The target is a bacterial plasmid stabilization system protein.

Target sequence: MKYQVKPIKPRLSEYLNRYNLFEKWEKAKNFLANDLSHPSLNFEKIILKSTVFYSFRIDKKYRGICVLNKGRMEIILFTNHYK

Starting binder sequence: NIAVDLLRRFLAEDVDKEFFPKVFRTMQTAARSVAGNVSKEELQRFLSEIESTFNEIMAIKDEDEALRKLKELIRRVLSFVRKNN

Here is the predicted structure of the unmutated complex.
Amino acid sequence: MKYQVKPIKPRLSEYLNRYNLFEKWEKAKNFLANDLSHPSLNFEKIILKSTVFYSFRIDKKYRGICVLNKGRMEIILFTNHYK
Amino acid sequence: NIAVDLLRRFLAEDVDKEFFPKVFRTMQTAARSVAGNVSKEELQRFLSEIESTFNEIMAIKDEDEALRKLKELIRRVLSFVRKNN
Repeated sequence: MKYQVKPIKPRLSEYLNRYNLFEKWEKAKNFLANDLSHPSLNFEKIILKSTVFYSFRIDKKYRGICVLNKGRMEIILFTNHYK
Repeated sequence: NIAVDLLRRFLAEDVDKEFFPKVFRTMQTAARSVAGNVSKEELQRFLSEIESTFNEIMAIKDEDEALRKLKELIRRVLSFVRKNN
């Protein structure tokens, strides 16, 4: 199945700029759209009762959290390894 | 506890309002994870209280204020889980 990654919200673009992650995000976005099994992506399903999230690696330190809906992927946040 | 870990990430980062319902469902899951350590009545009262607060948050038009209130609610849920763990 092919997913279309929805444009990220301005708040997320600001995050990528703040931590210099834009180029790494562009690579991850390409894998999300074309090759979910790519080793650097580490795409993982997180099931919480009736809610399903996915996490994926942007680099060694940062991950994205997203949801899937009818062939569309929405990025909720980016985060680092936290506490 | 996966729900608690996600709530900590939601607390540390800024989430857009369109995703607040999913954050709230994560709060409910986290609260229910300590169901064995509280009375049914206490859990149901807490769940009712956070749902009422969440509905108020969703009615807030200023998105920065809504986010601030959401983070306050996350902290309340994390405190509830910590106290009853």

All structures and binding effects described here are computed predictions, and none has been measured.

Step 1 introduces T29D into the starting binder, and predicted affinity increases. The threonine in helix 2 only grazes target L48 and K49, whereas the aspartate rests against the target's K49–S50 loop and hydrogen-bonds to its backbone and to S50. The short carboxylate appears well suited to anchoring this loop. This design becomes the incumbent, the best so far, to which the next mutations are applied.

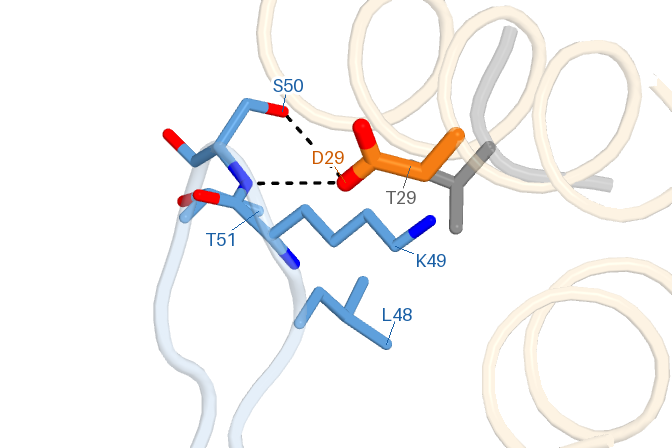
T29D beside target L48, K49, S50 and T51, with the old side chain in gray, the new one in orange and target residues in blue. In every panel, a dashed line is a polar contact in that particular model; the discussion ignores those that don't recur across predictions.

Step 2, D16W/D29Q, is predicted to diminish binding sharply. In the incumbent, binder loop residue D16 lies against target K9 and forms a salt bridge with target R11, while D29 holds the K49–S50 loop. Losing both carboxylates is a plausible cause, but the variant cannot be placed reliably on the target, so its contacts are unknown. It is discarded.

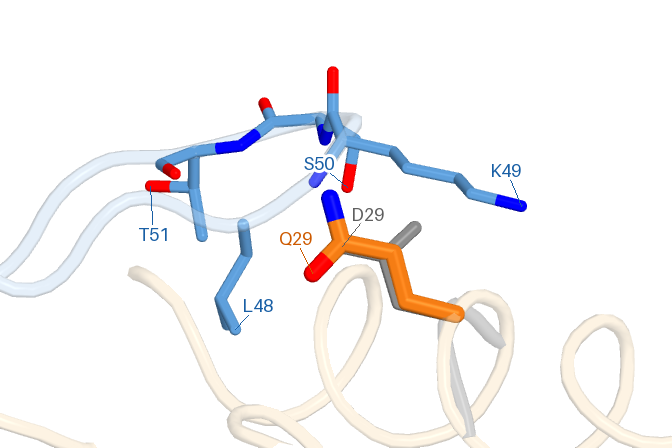
D29Q near target L48, K49, S50 and T51, with the variant overlaid on the earlier design's pose.

Step 3, R8E/K22L/L67R, is expected to help. In binder helix 2, L22 meets the same target residues as the lysine did, F53 and V67, and probably suits these nonpolar groups better because it brings no charge. Position 8 makes no lasting target contact in either form, and R67 in helix 4 puts a positive charge near target R11, which does not explain a gain. No mutation is tested alone, and all three pass into the new incumbent.

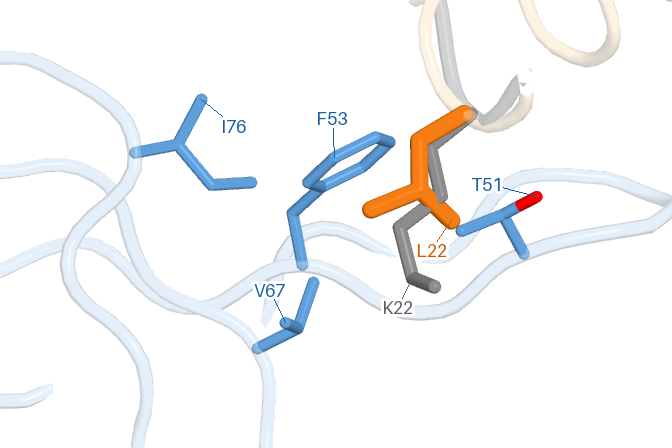
K22L among target T51, F53, V67 and I76.

With I2K/R25K in step 4's place still untested, the incumbent receives R9D/F10P/R25Q, and predicted affinity decreases steeply. Binder F10 in helix 1 sits against target F53 and L77; the proline instead meets target T79 and Y82, and binder L22 loses touch with target V67. Positions 9 and 25 keep their partners, target H81 and the faintly contacted S50 and T51, respectively. Proline both removes the aromatic ring and tends to disrupt helices, making it the likeliest cause. The incumbent stands.

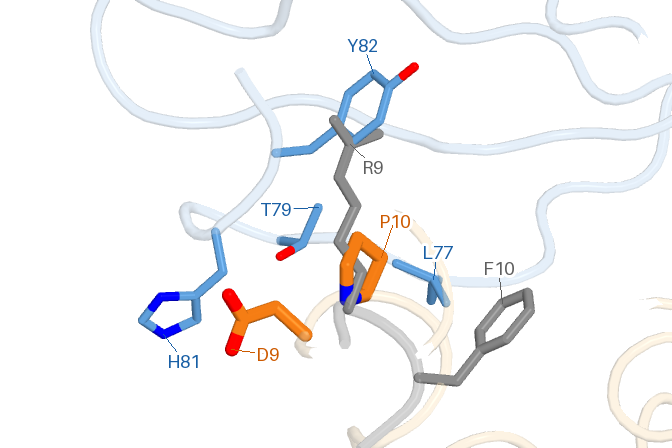
F10P and R9D near target L77, T79, H81 and Y82, with the old binder overlaid on the new pose.

Step 5, I2K/R25K, is predicted to boost binding. Near the start of binder helix 1, position 2 moves from target L48 to I46, against which lysine can lay its aliphatic stem. Position 25 still only brushes target S50 and T51, while binder E13 gains contact with target Y15. These small shifts do not clearly account for the gain. Both mutations are carried forward.

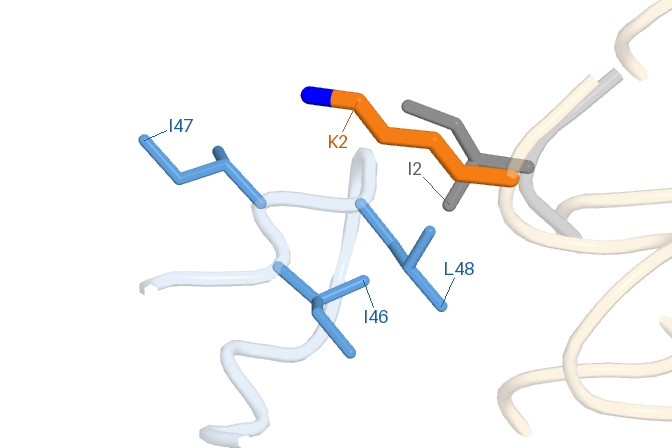
I2K beside target I46, I47 and L48.

Step 6, K2E/E18I/D29I, is expected to hurt considerably. Binder I29 touches target L48 but cannot supply the aspartate's hydrogen bonds to S50. Binder I18 escapes a like-charge approach to target E74, yet gives up the salt bridge with target K9. Binder E2 stays on target I46, and the E13 contact with target Y15 disappears. The lost polar anchors probably explain the decline, and the variant is dropped.

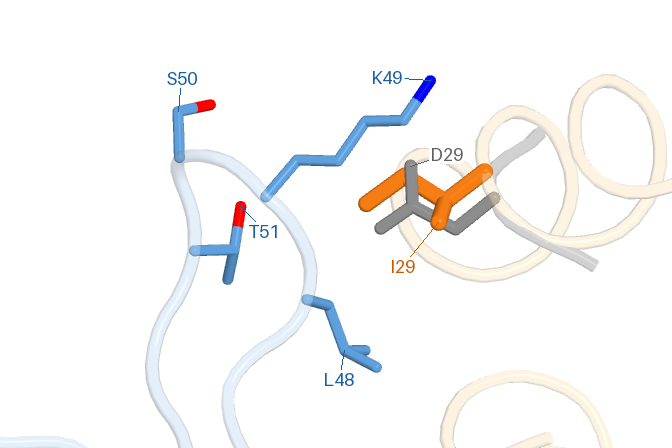
D29I beside target L48, K49, S50 and T51.

In step 7, D5W leaves predicted affinity essentially unchanged. The aspartate in binder helix 1 has no stable partner, whereas the tryptophan reaches target I46 and I65, and binder E13 gains a hydrogen bond to target Y15. The added contacts bring no evident benefit, so the incumbent keeps D5.

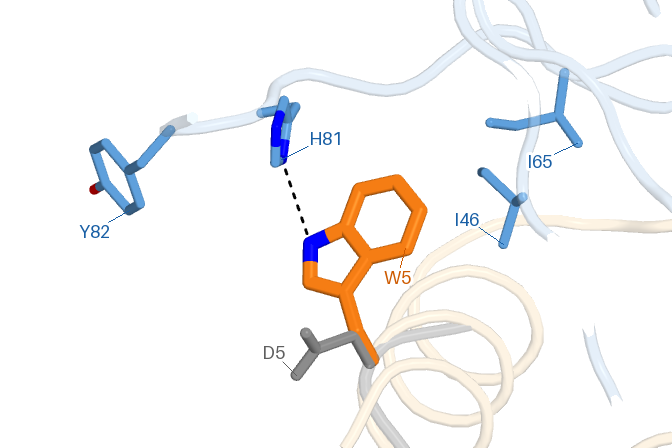
D5W with target I46, I65, H81 and Y82.

Predicted affinity decreases with the mutations of step 8, D16E/D29S/R67L. Binder E16 preserves the salt bridge with target R11 and adds a hydrogen bond to its backbone, and restoring L67 removes a like charge near the same arginine. Both look harmless. Binder S29, however, contacts target L48 and loses the hold on K49 and S50, making it the most plausible source of the decline. None of the three is retained.

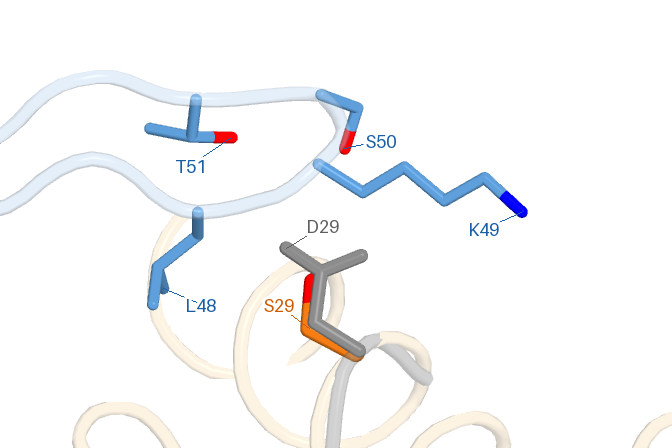
D29S beside target L48, K49, S50 and T51.

Step 9, F10Q, is predicted to diminish binding severely. The polar glutamine scarcely reaches target F53 and L77, and a new contact between binder A12 and target H81 does not compensate. This single mutation isolates position 10 and suggests that the phenyl ring's fit against the hydrophobic patch is central to the interface. F10 stays.

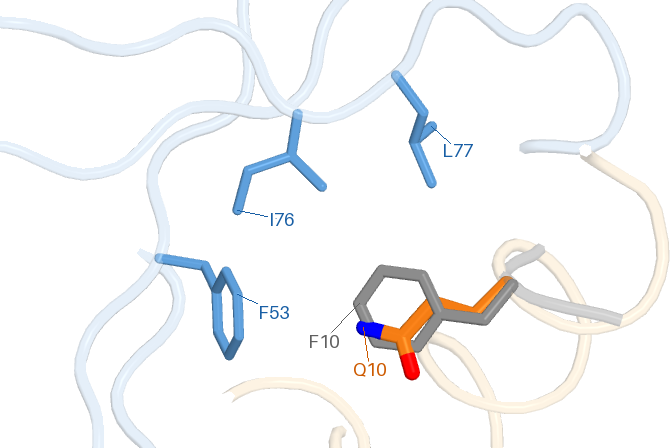
F10Q facing target F53, I76 and L77.

R9E, in step 10, is expected to make little difference. The arginine in binder helix 1 rests on target T79; the glutamate hydrogen-bonds to T79 and the Y82 backbone and also touches H81. Binder V15 gains contact with target I76, but binder E13 loses its hydrogen bond to T79 and its contact with Y15. The gains and losses may cancel, and the incumbent is kept.

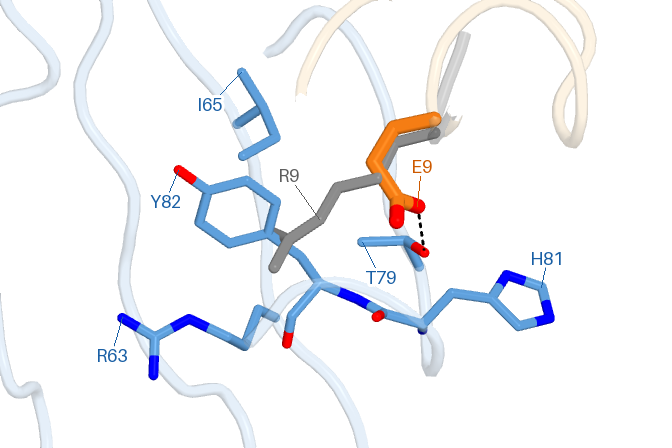
R9E with target R63, I65, T79, H81 and Y82.

Step 11, D5W/F19D/S79E, has no appreciable effect on predicted affinity. In binder helix 2, F19 lies on target E74 and I76. The aspartate keeps the I76 contact and forms a salt bridge with target K9, perhaps offset by its proximity to the acidic E74. Binder W5 again covers target I46 and I65, and binder position 79 remains out of steady contact. Additional hydrogen bonds from binder E13 to target Y15 and the N80 backbone yield no net gain, and the variant is set aside.

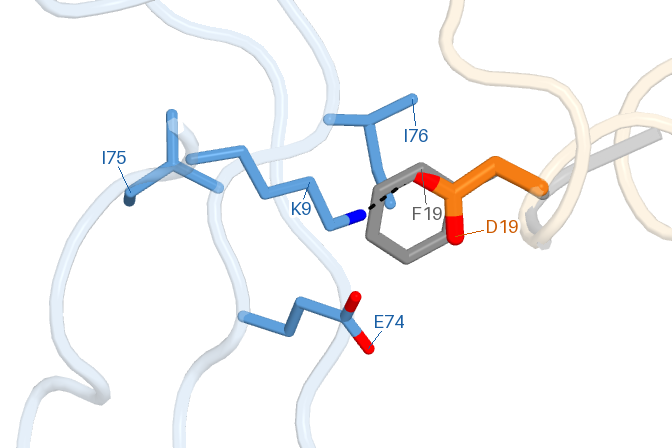
F19D near target K9, E74, I75 and I76.

Step 12, F19D/T26V, is likewise expected neither to help nor to hurt. Binder D19 makes the same trade between target K9 and E74, while V26 in helix 2 keeps the threonine's contact with target L48 and adds F53. Position 19 thus seems far less dependent on an aromatic ring than position 10, although F19D is not tested alone. The incumbent is unchanged.

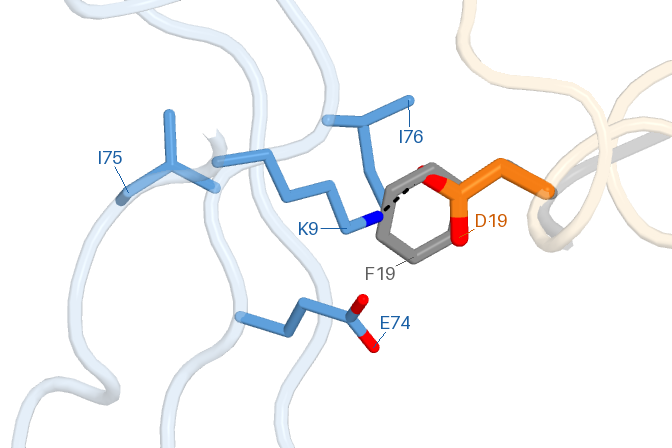
F19D with target K9, E74, I75 and I76, in the variant that also carries T26V.

With D5W/D64E in step 13, predicted affinity stays about level. Binder W5 contacts target I46, I65 and H81, and the longer acid at position 64 in helix 4 turns a glancing contact with target R11 into a salt bridge. Binder D14 and D16 already pair with that arginine, so another partner may add little. Neither mutation is adopted.

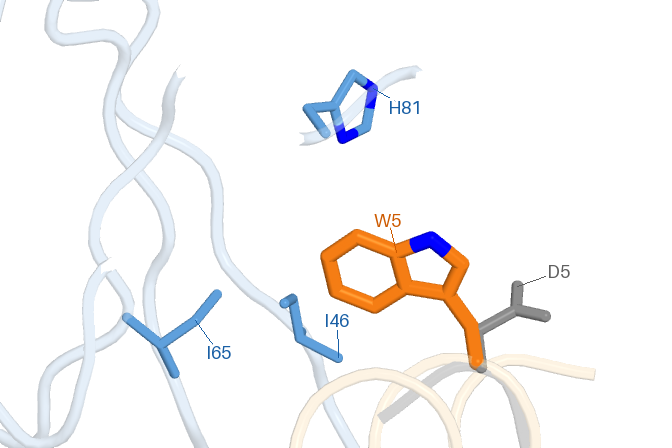
D5W against target I46, I65 and H81.

Step 14, F10Y/D14E/D29G, is expected to hurt greatly. Binder Y10 keeps target L77 but loses F53, loop residue E14 touches target R11 without the former salt bridge, and G29 has no side chain to hold the K49–S50 loop. Binder L6 also comes away from target I46 and L48, although L22 gains target I76. With several anchors disturbed together, the loss cannot be assigned to one. The variant is rejected.

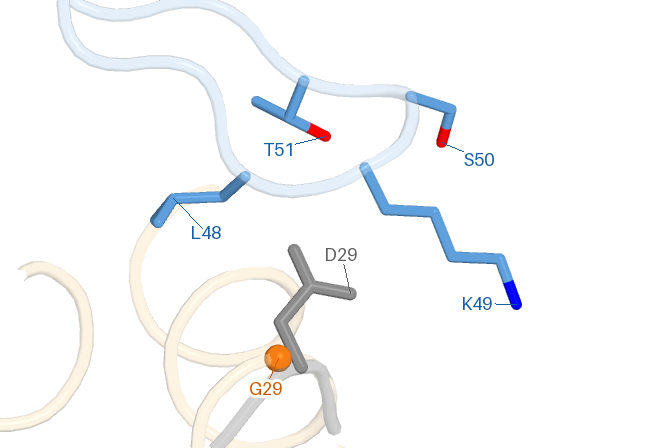
D29G beside target L48, K49, S50 and T51.

In step 15, F10Y/T26I is predicted to diminish binding strongly. Binder Y10 again loses target F53, now lying on I76 and L77. Binder I26 contacts target L48 and F53, much as the valine did, while binder L22 loses target V67 and V15 gains target L77. The tyrosine hydroxyl may fit poorly in this nonpolar site, though the bulkier I26 could also contribute. The incumbent remains.

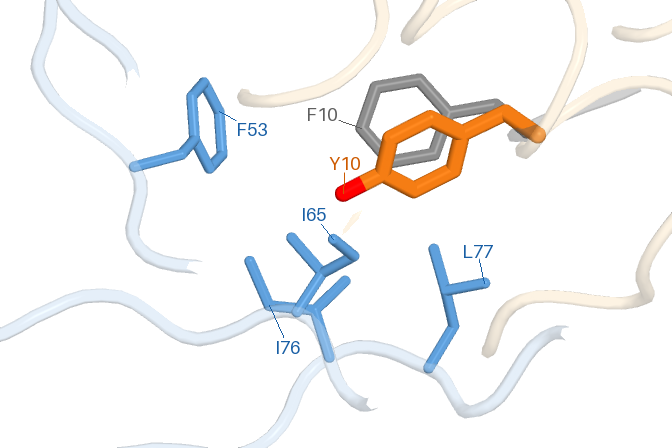
F10Y facing target F53, I65, I76 and L77.

Step 16 applies K2P/K25R/D29N, and predicted affinity decreases. Binder P2 shifts from target I46 to L48, and R25 only skims target T51. Binder N29, though close to aspartate in shape, touches target L48 and hydrogen-bonds to its backbone instead of engaging K49 and S50. This suggests that the carboxylate itself matters, but the accompanying mutations leave room for doubt. The variant is not kept.

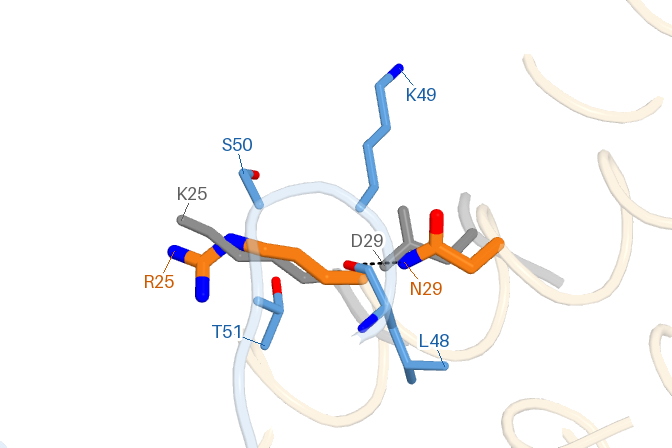
D29N and K25R near target L48, K49, S50 and T51.

The best design overall is the incumbent from step 5, carrying I2K/R8E/K22L/R25K/T29D/L67R. Its predicted binding is much better than that of the starting binder, and its interface is modelled with confidence.

Final binder sequence: NKAVDLLERFLAEDVDKEFFPLVFKTMQDAARSVAGNVSKEELQRFLSEIESTFNEIMAIKDEDEARRKLKELIRRVLSFVRKNN

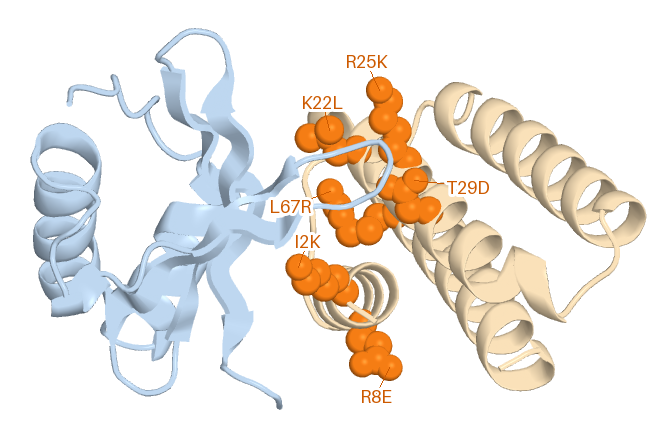
The final complex, with the target in pale blue, the binder in pale orange and side chains that differ from the start as orange spheres.

For this target, the predictions favor a hydrophobic center with acidic anchors at its edges. Binder L6, F10 and L22 cover the nonpolar surface formed by target I46, L48, F53, V67 and L77. Position 10 favors phenylalanine, since every variant with proline, glutamine or tyrosine there is predicted to bind much more weakly. Leucine at 22 and lysine at 2 belong to improved designs, though neither is isolated.

Binder position 29 favors aspartate, hydrogen-bonded to the target's K49–S50 loop. It outperforms threonine on its own, and every later replacement, always made alongside other mutations, accompanies weaker predicted binding. Binder D14, D16 and E18 appear best kept acidic and paired with target R11 and K9, while E13 hydrogen-bonds to target T79. Positions 5, 9, 19 and 64 tolerate the changes tried, but their new contacts bring no predicted gain. The main things to avoid are a polar group or proline at position 10 and the loss of the carboxylate at position 29.